Fitting a nanobody to a branched-chain amino acid ABC transporter substrate-binding protein

This site on a Bacillota branched-chain amino acid ABC transporter substrate-binding protein mixes hydrophobic side chains with glutamates. A binder has to cover the greasy surface without stripping water from carboxylates and leaving them unpartnered.

The target sequence is: MSIIETNKIDAMGISKDEEGLILMLADHLDWKNEPEHLTLLQDKINAYLGFIESNQHSDTYPNIVFEYYVIDVRFKYKATENCLKFFEAINTQLREFNIQVVKSED

The starting nanobody, numbered sequentially along its chain, is: EVQLVESGGGLVQPGRSLTLSCAASGFTFDNAAMGWYRQAPGKQRELVAAIFSGRIKYADSVKGRFTISRDNAKNSIYLQMNSLRPEDTALYYCAAALLSRLRRYWGQGTQVTVSS

Here is the predicted structure of the unmutated complex.
Amino acid sequence: MSIIETNKIDAMGISKDEEGLILMLADHLDWKNEPEHLTLLQDKINAYLGFIESNQHSDTYPNIVFEYYVIDVRFKYKATENCLKFFEAINTQLREFNIQVVKSED
Amino acid sequence: EVQLVESGGGLVQPGRSLTLSCAASGFTFDNAAMGWYRQAPGKQRELVAAIFSGRIKYADSVKGRFTISRDNAKNSIYLQMNSLRPEDTALYYCAAALLSRLRRYWGQGTQVTVSS
């Protein structure tokens, strides 16, 4: 389950350059209720940050120190301007930790 | 309640060494993003060293002279400061950044003065 299950990582993998950890987040919700959608997305992103902070990825990738982390949000429905502003704000706070949140759209 | 308590500051001669300690409580310490910042009179607070998830960053001005380390058993981080210079004189702060809260916490600081 994707954005609704705020305590789970949907999927993760090692980046193509083998230096980063990619954490995938599937967002299947439309934008009819944008405030609720952004709240759920914020909660899920916070859970992903907690996963990184607690080093839980070491259960799968022991003894690997990643150079960077990417939270890749895969939107079924194109992200709104407010969602992009939200990503920009959170990325400003995360830059010093080599963490970024990016979007992917189908 | 998050608490960060720095110690180990003092007056030292140029070229000497000091070790700062920061004891942390009130949050899950293991793997939390931790760092040292400093502020000289009339200047902005600046990053000195940070440690997060096995990665370490240093300010350019301290690379090769300062070493940050972490001891999860003691809920502490340390800053070993070698080859101290008068320009290192500052109030040194321990900081913790809790990513799940997107919030940074600060200690009260410990003074380091490098002078003849």

The structures and binding effects below may be plausible, but all are computed and none is measured. Each mutant is built on the best design so far, the incumbent, and compared with it.

R104E reverses the charge of a CDR3 arginine that forms a salt bridge with target E96. Predicted affinity decreases, and the mutant has no reliable pose. Two carboxylates facing each other probably turn an attraction into a repulsion.

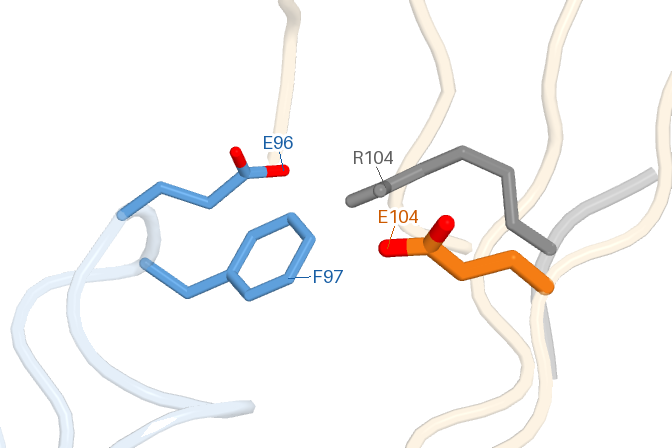
R104E is shown with the old side chain in gray, the new one in orange, and target E96 and F97 in blue. Only one of the repeated predictions is pictured each time, with dashes for its possible hydrogen bonds; the discussion ignores those that don't recur across predictions.

A33L enlarges a CDR1 alanine that rests against target F97. The modelled interface deteriorates, leaving the binder's placement uncertain. The space beside the ring may fit a methyl group but not a leucine.

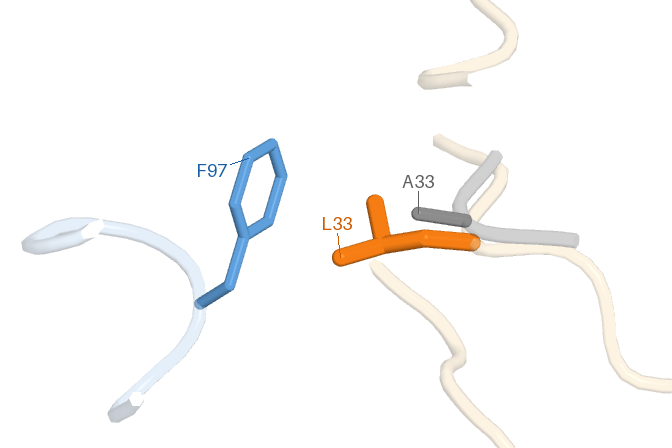
A33L is shown beside target F97.

F52G removes a CDR2 ring that lies against target I52, F97 and I99. The modelled interaction gets weaker, and no convincing complex emerges. Glycine presumably leaves this hydrophobic cluster uncovered and may also loosen the loop.

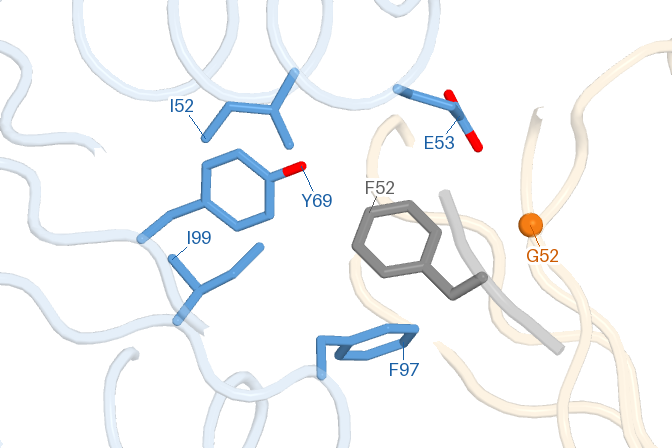
F52G is shown with target I52, E53, Y69, F97 and I99.

G54S adds a small side chain where CDR2 only grazes target V65. Predicted affinity is about the same, so the incumbent stays. Serine makes equally little contact, and the hydrogen bond from binder S53 to target Y69 disappears, which suggests that this bond contributes little.

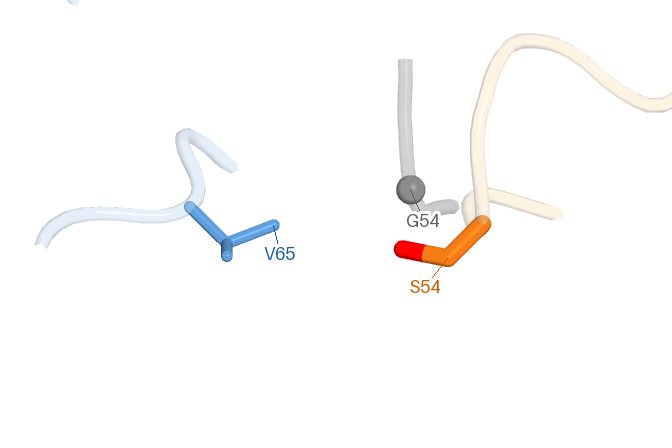
G54S is shown near target V65.

A32N puts an amide on a CDR1 residue that just brushes target E53. The modelled interface is no better or worse overall. Asparagine sits more closely against that glutamate and binder R55 reaches target V65, but binder S100 loses its hydrogen bond to target E53. The gains and the loss may cancel.

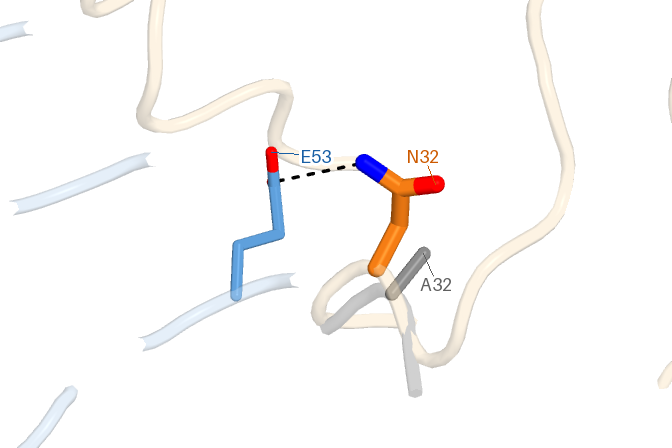
A32N is shown next to target E53.

S100T adds a methyl group to the CDR3 serine that hydrogen bonds to target E53. Predicted affinity decreases, with no dependable binding geometry. Since threonine keeps the hydroxyl, its extra bulk next to the backbone is the likely problem.

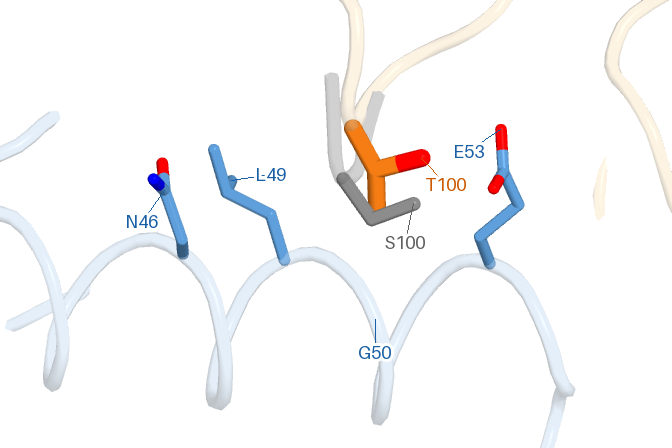
S100T is shown with target N46, L49, G50 and E53.

S100F trades the same serine, and its hydroxyl bond to target E53, for an aromatic ring. The modelled interaction gets much weaker, and the binder cannot be placed with confidence. A ring probably crowds the target helix while offering the glutamate no polar partner.

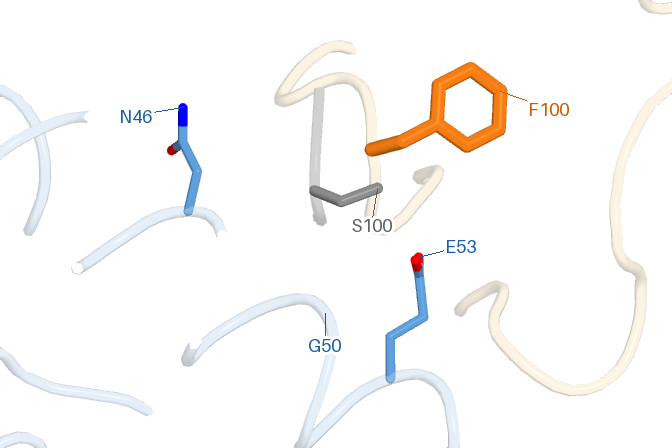
S100F is laid onto the incumbent's pose beside target N46, G50 and E53.

F52Y adds a hydroxyl to the CDR2 ring that contacts target I52, F97 and I99. The modelled interface deteriorates and the pose becomes doubtful. The tip of the ring may lack room for an oxygen, or a partner to repay the cost of burying it.

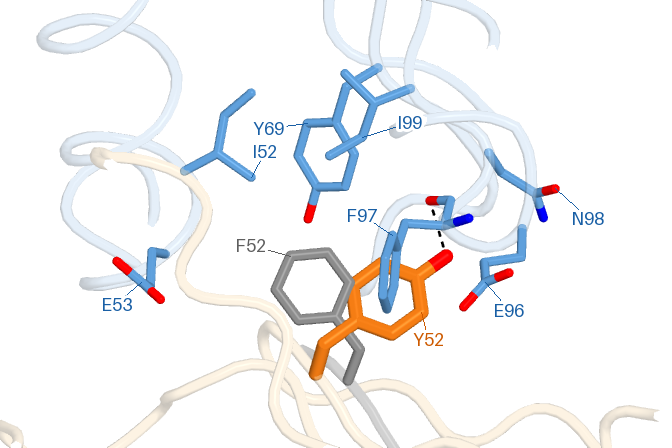
F52Y is shown among target residues including I52, Y69, F97 and I99.

R55K changes the CDR2 cation that lies along target E67 and forms a salt bridge with it. Predicted affinity increases, and this mutant becomes the incumbent. Lysine keeps both interactions and also touches target V65, while binder A50 gains contact with target E96 and F97. The slimmer charged group may let CDR2 settle closer.

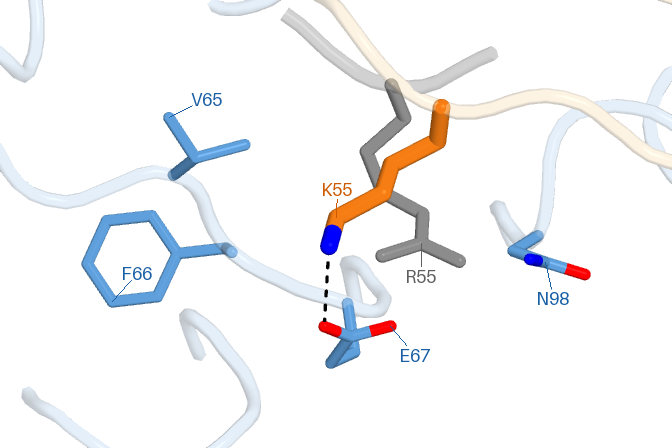
R55K is shown with target V65, F66, E67 and N98.

F52I puts a branched aliphatic chain in place of the ring that meets target I52, F97 and I99. Predicted affinity decreases sharply, and no trustworthy pose remains. Hydrophobicity alone seems insufficient without the reach and flat face of phenylalanine.

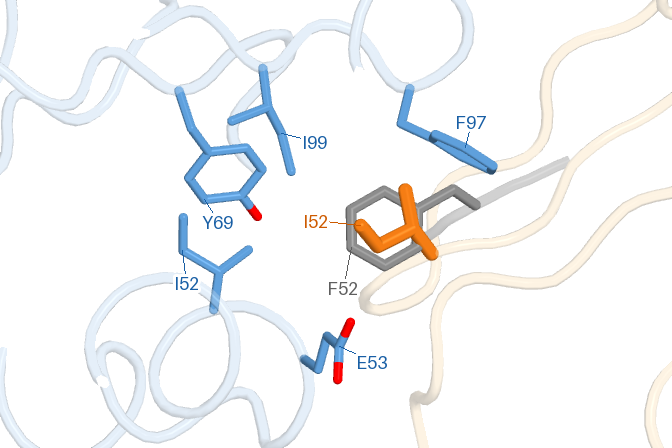
F52I is shown with target I52, E53, Y69, F97 and I99.

S100L replaces a serine that, in the current incumbent, hydrogen bonds to target E53 through both backbone and side chain. The modelled interface deteriorates badly, without a well-defined complex. As with threonine and phenylalanine, crowding is a reasonable explanation.

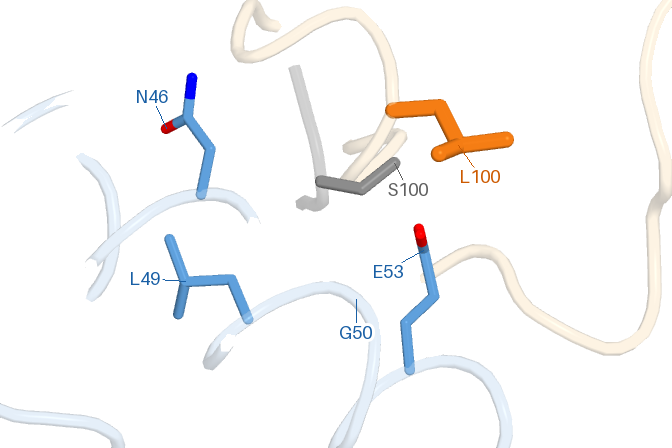
S100L is laid onto the incumbent's pose near target N46, L49, G50 and E53.

R103Q neutralizes a CDR3 arginine that has no persistent contact with the target. The modelled interaction gets stronger, making R55K+R103Q the incumbent. Glutamine has no lasting partner either, so the contacts do not explain the gain.

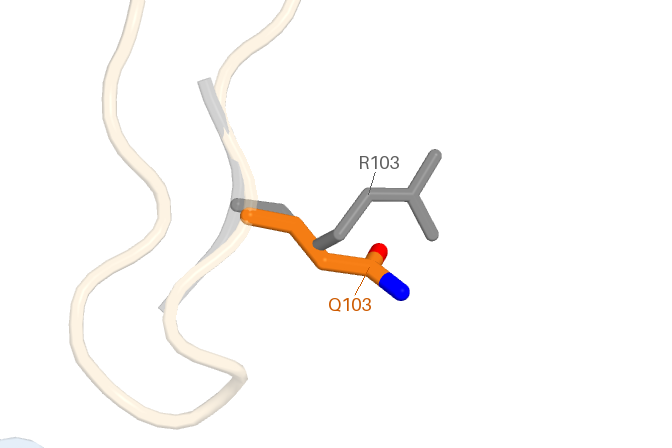
R103Q is shown with no target residue close enough to draw.

S100R offers target E53 a positive charge in place of the serine that hydrogen bonds to it. Predicted affinity decreases. The arginine lies against target G50, forms no salt bridge and loses the hydrogen bonds to the glutamate. A complementary charge apparently cannot make up for a side chain too long for this position.

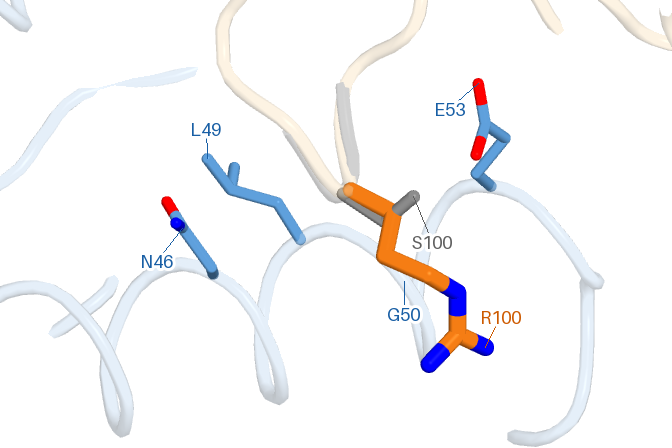
S100R is shown with target N46, L49, G50 and E53.

A97L enlarges a CDR3 alanine that touches target F97. The modelled interface improves greatly, and the mutation joins the incumbent. Leucine keeps that contact while its neighbours adjust: binder L99 gains target L49 and I99, binder L102 trades target L49 for Q93, and binder S100 loses its side-chain bond to target E53. Leucine probably fills spare room and reseats the loop. The same substitution at binder position 33, against the same ring, is unfavorable, so the available space seems very local.

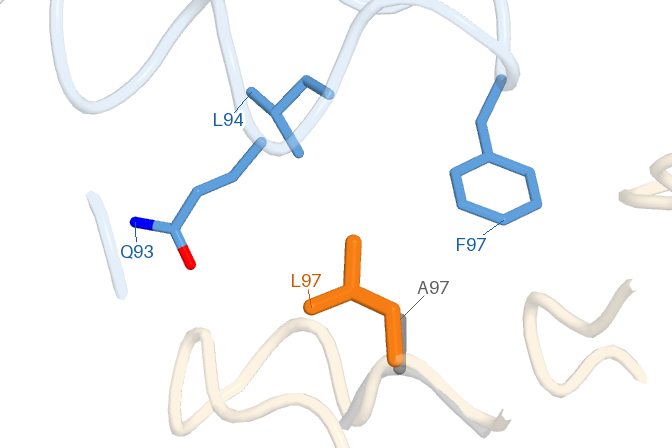
A97L is shown with target Q93, L94 and F97.

S53N swaps an amide for the CDR2 hydroxyl that hydrogen bonds to target Y69. Predicted affinity hardly changes, and the incumbent is retained. Asparagine makes the bond too, and binder L102 regains target L49. Either small polar residue appears to fit.

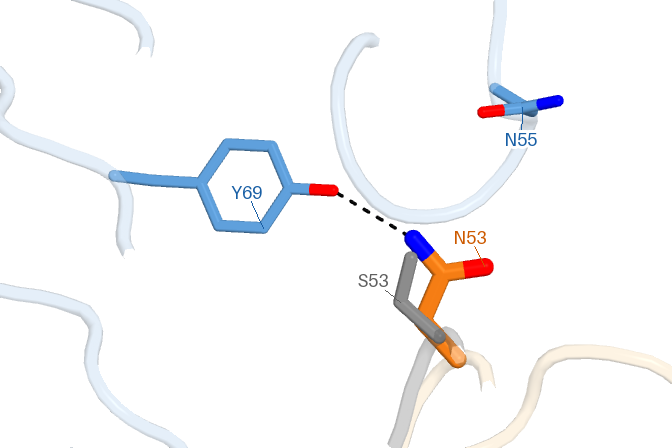
S53N is shown beside target N55 and Y69.

F52S puts a small polar residue where the CDR2 ring now contacts target Y69 as well as I52, F97 and I99. The modelled interaction gets far weaker, with no credible docked arrangement. Serine presumably cannot cover so broad a nonpolar surface.

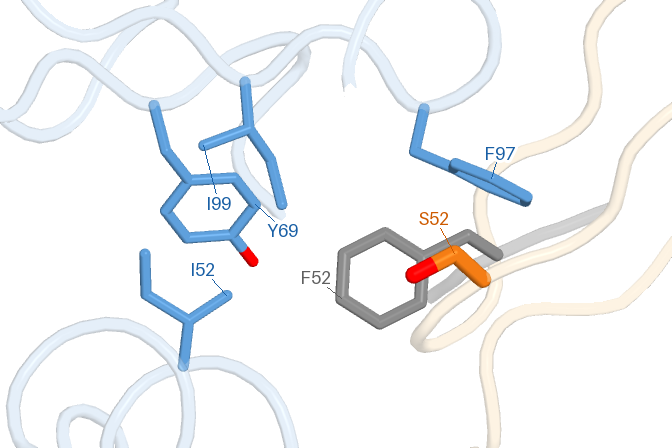
F52S is shown with target I52, Y69, F97 and I99.

S53G deletes the binder side chain that hydrogen bonds to target Y69. Predicted affinity holds roughly steady, and the mutation is not carried forward. Glycine loses the bond and only skims target V65, which again suggests that the bond is dispensable.

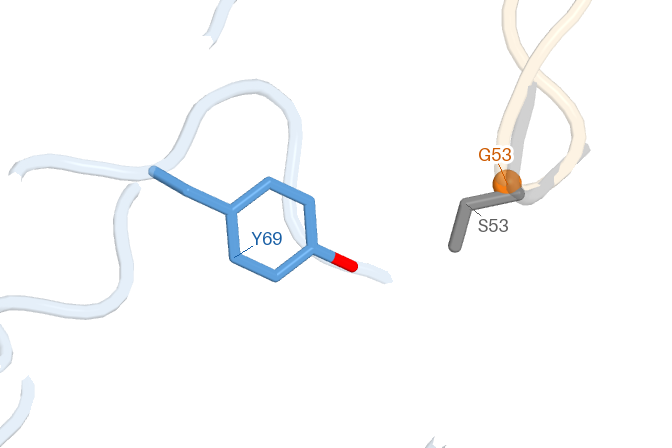
S53G is shown near target Y69.

L99W enlarges a CDR3 leucine that nestles against target L49, E53 and I99 and makes a backbone hydrogen bond to that glutamate. The modelled interface deteriorates severely, and the binding mode is no longer clear. The indole is probably too large for the space and may displace the backbone as well.

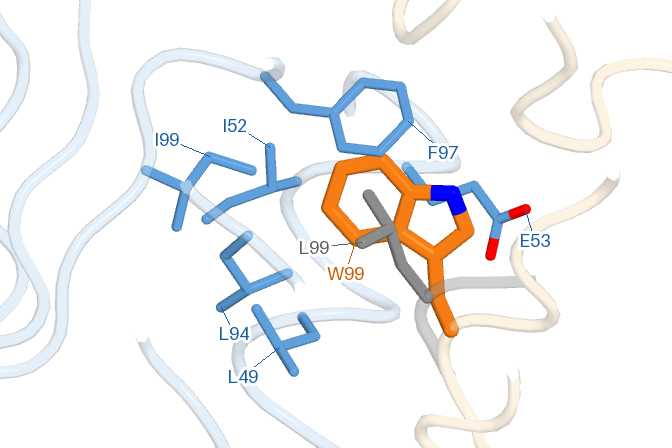
L99W is shown with target L49, I52, E53, L94, F97 and I99.

The best design of the series is R55K+R103Q+A97L, with a confidently modelled interface and much higher predicted affinity than the start. Its sequence is: EVQLVESGGGLVQPGRSLTLSCAASGFTFDNAAMGWYRQAPGKQRELVAAIFSGKIKYADSVKGRFTISRDNAKNSIYLQMNSLRPEDTALYYCAALLLSRLQRYWGQGTQVTVSS

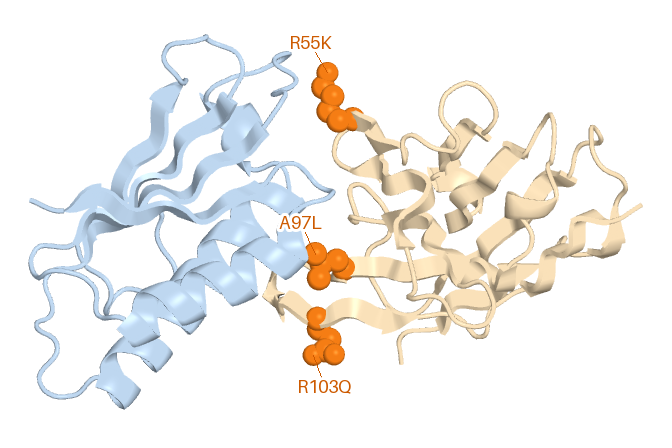
The final complex is shown with the target in pale blue, the binder in pale orange and the side chains that differ from the start as orange spheres.

The predictions favor a closely fitted hydrophobic centre around target F97 and I99. On the binder, that means phenylalanine at 52, leucines at 97 and 99, and a small alanine at 33. Binder L102 extends the cover over target I90, Q93 and L94, though no mutant tests it.

Around that centre, they favor a partner for each contacted glutamate: binder K55 for target E67, binder R104 for target E96, and the backbone of binder L99 and S100 for target E53. Serine beats every larger residue tried at binder position 100, probably because of its size. Glutamine is preferred to arginine at binder 103 for reasons that remain unclear, while binder positions 32, 53 and 54 tolerate the small changes tried.

The changes to avoid in the binder, by these predictions, are a negative charge at 104, added bulk at 33, 99 or 100, and replacing F52, even with something as similar as tyrosine.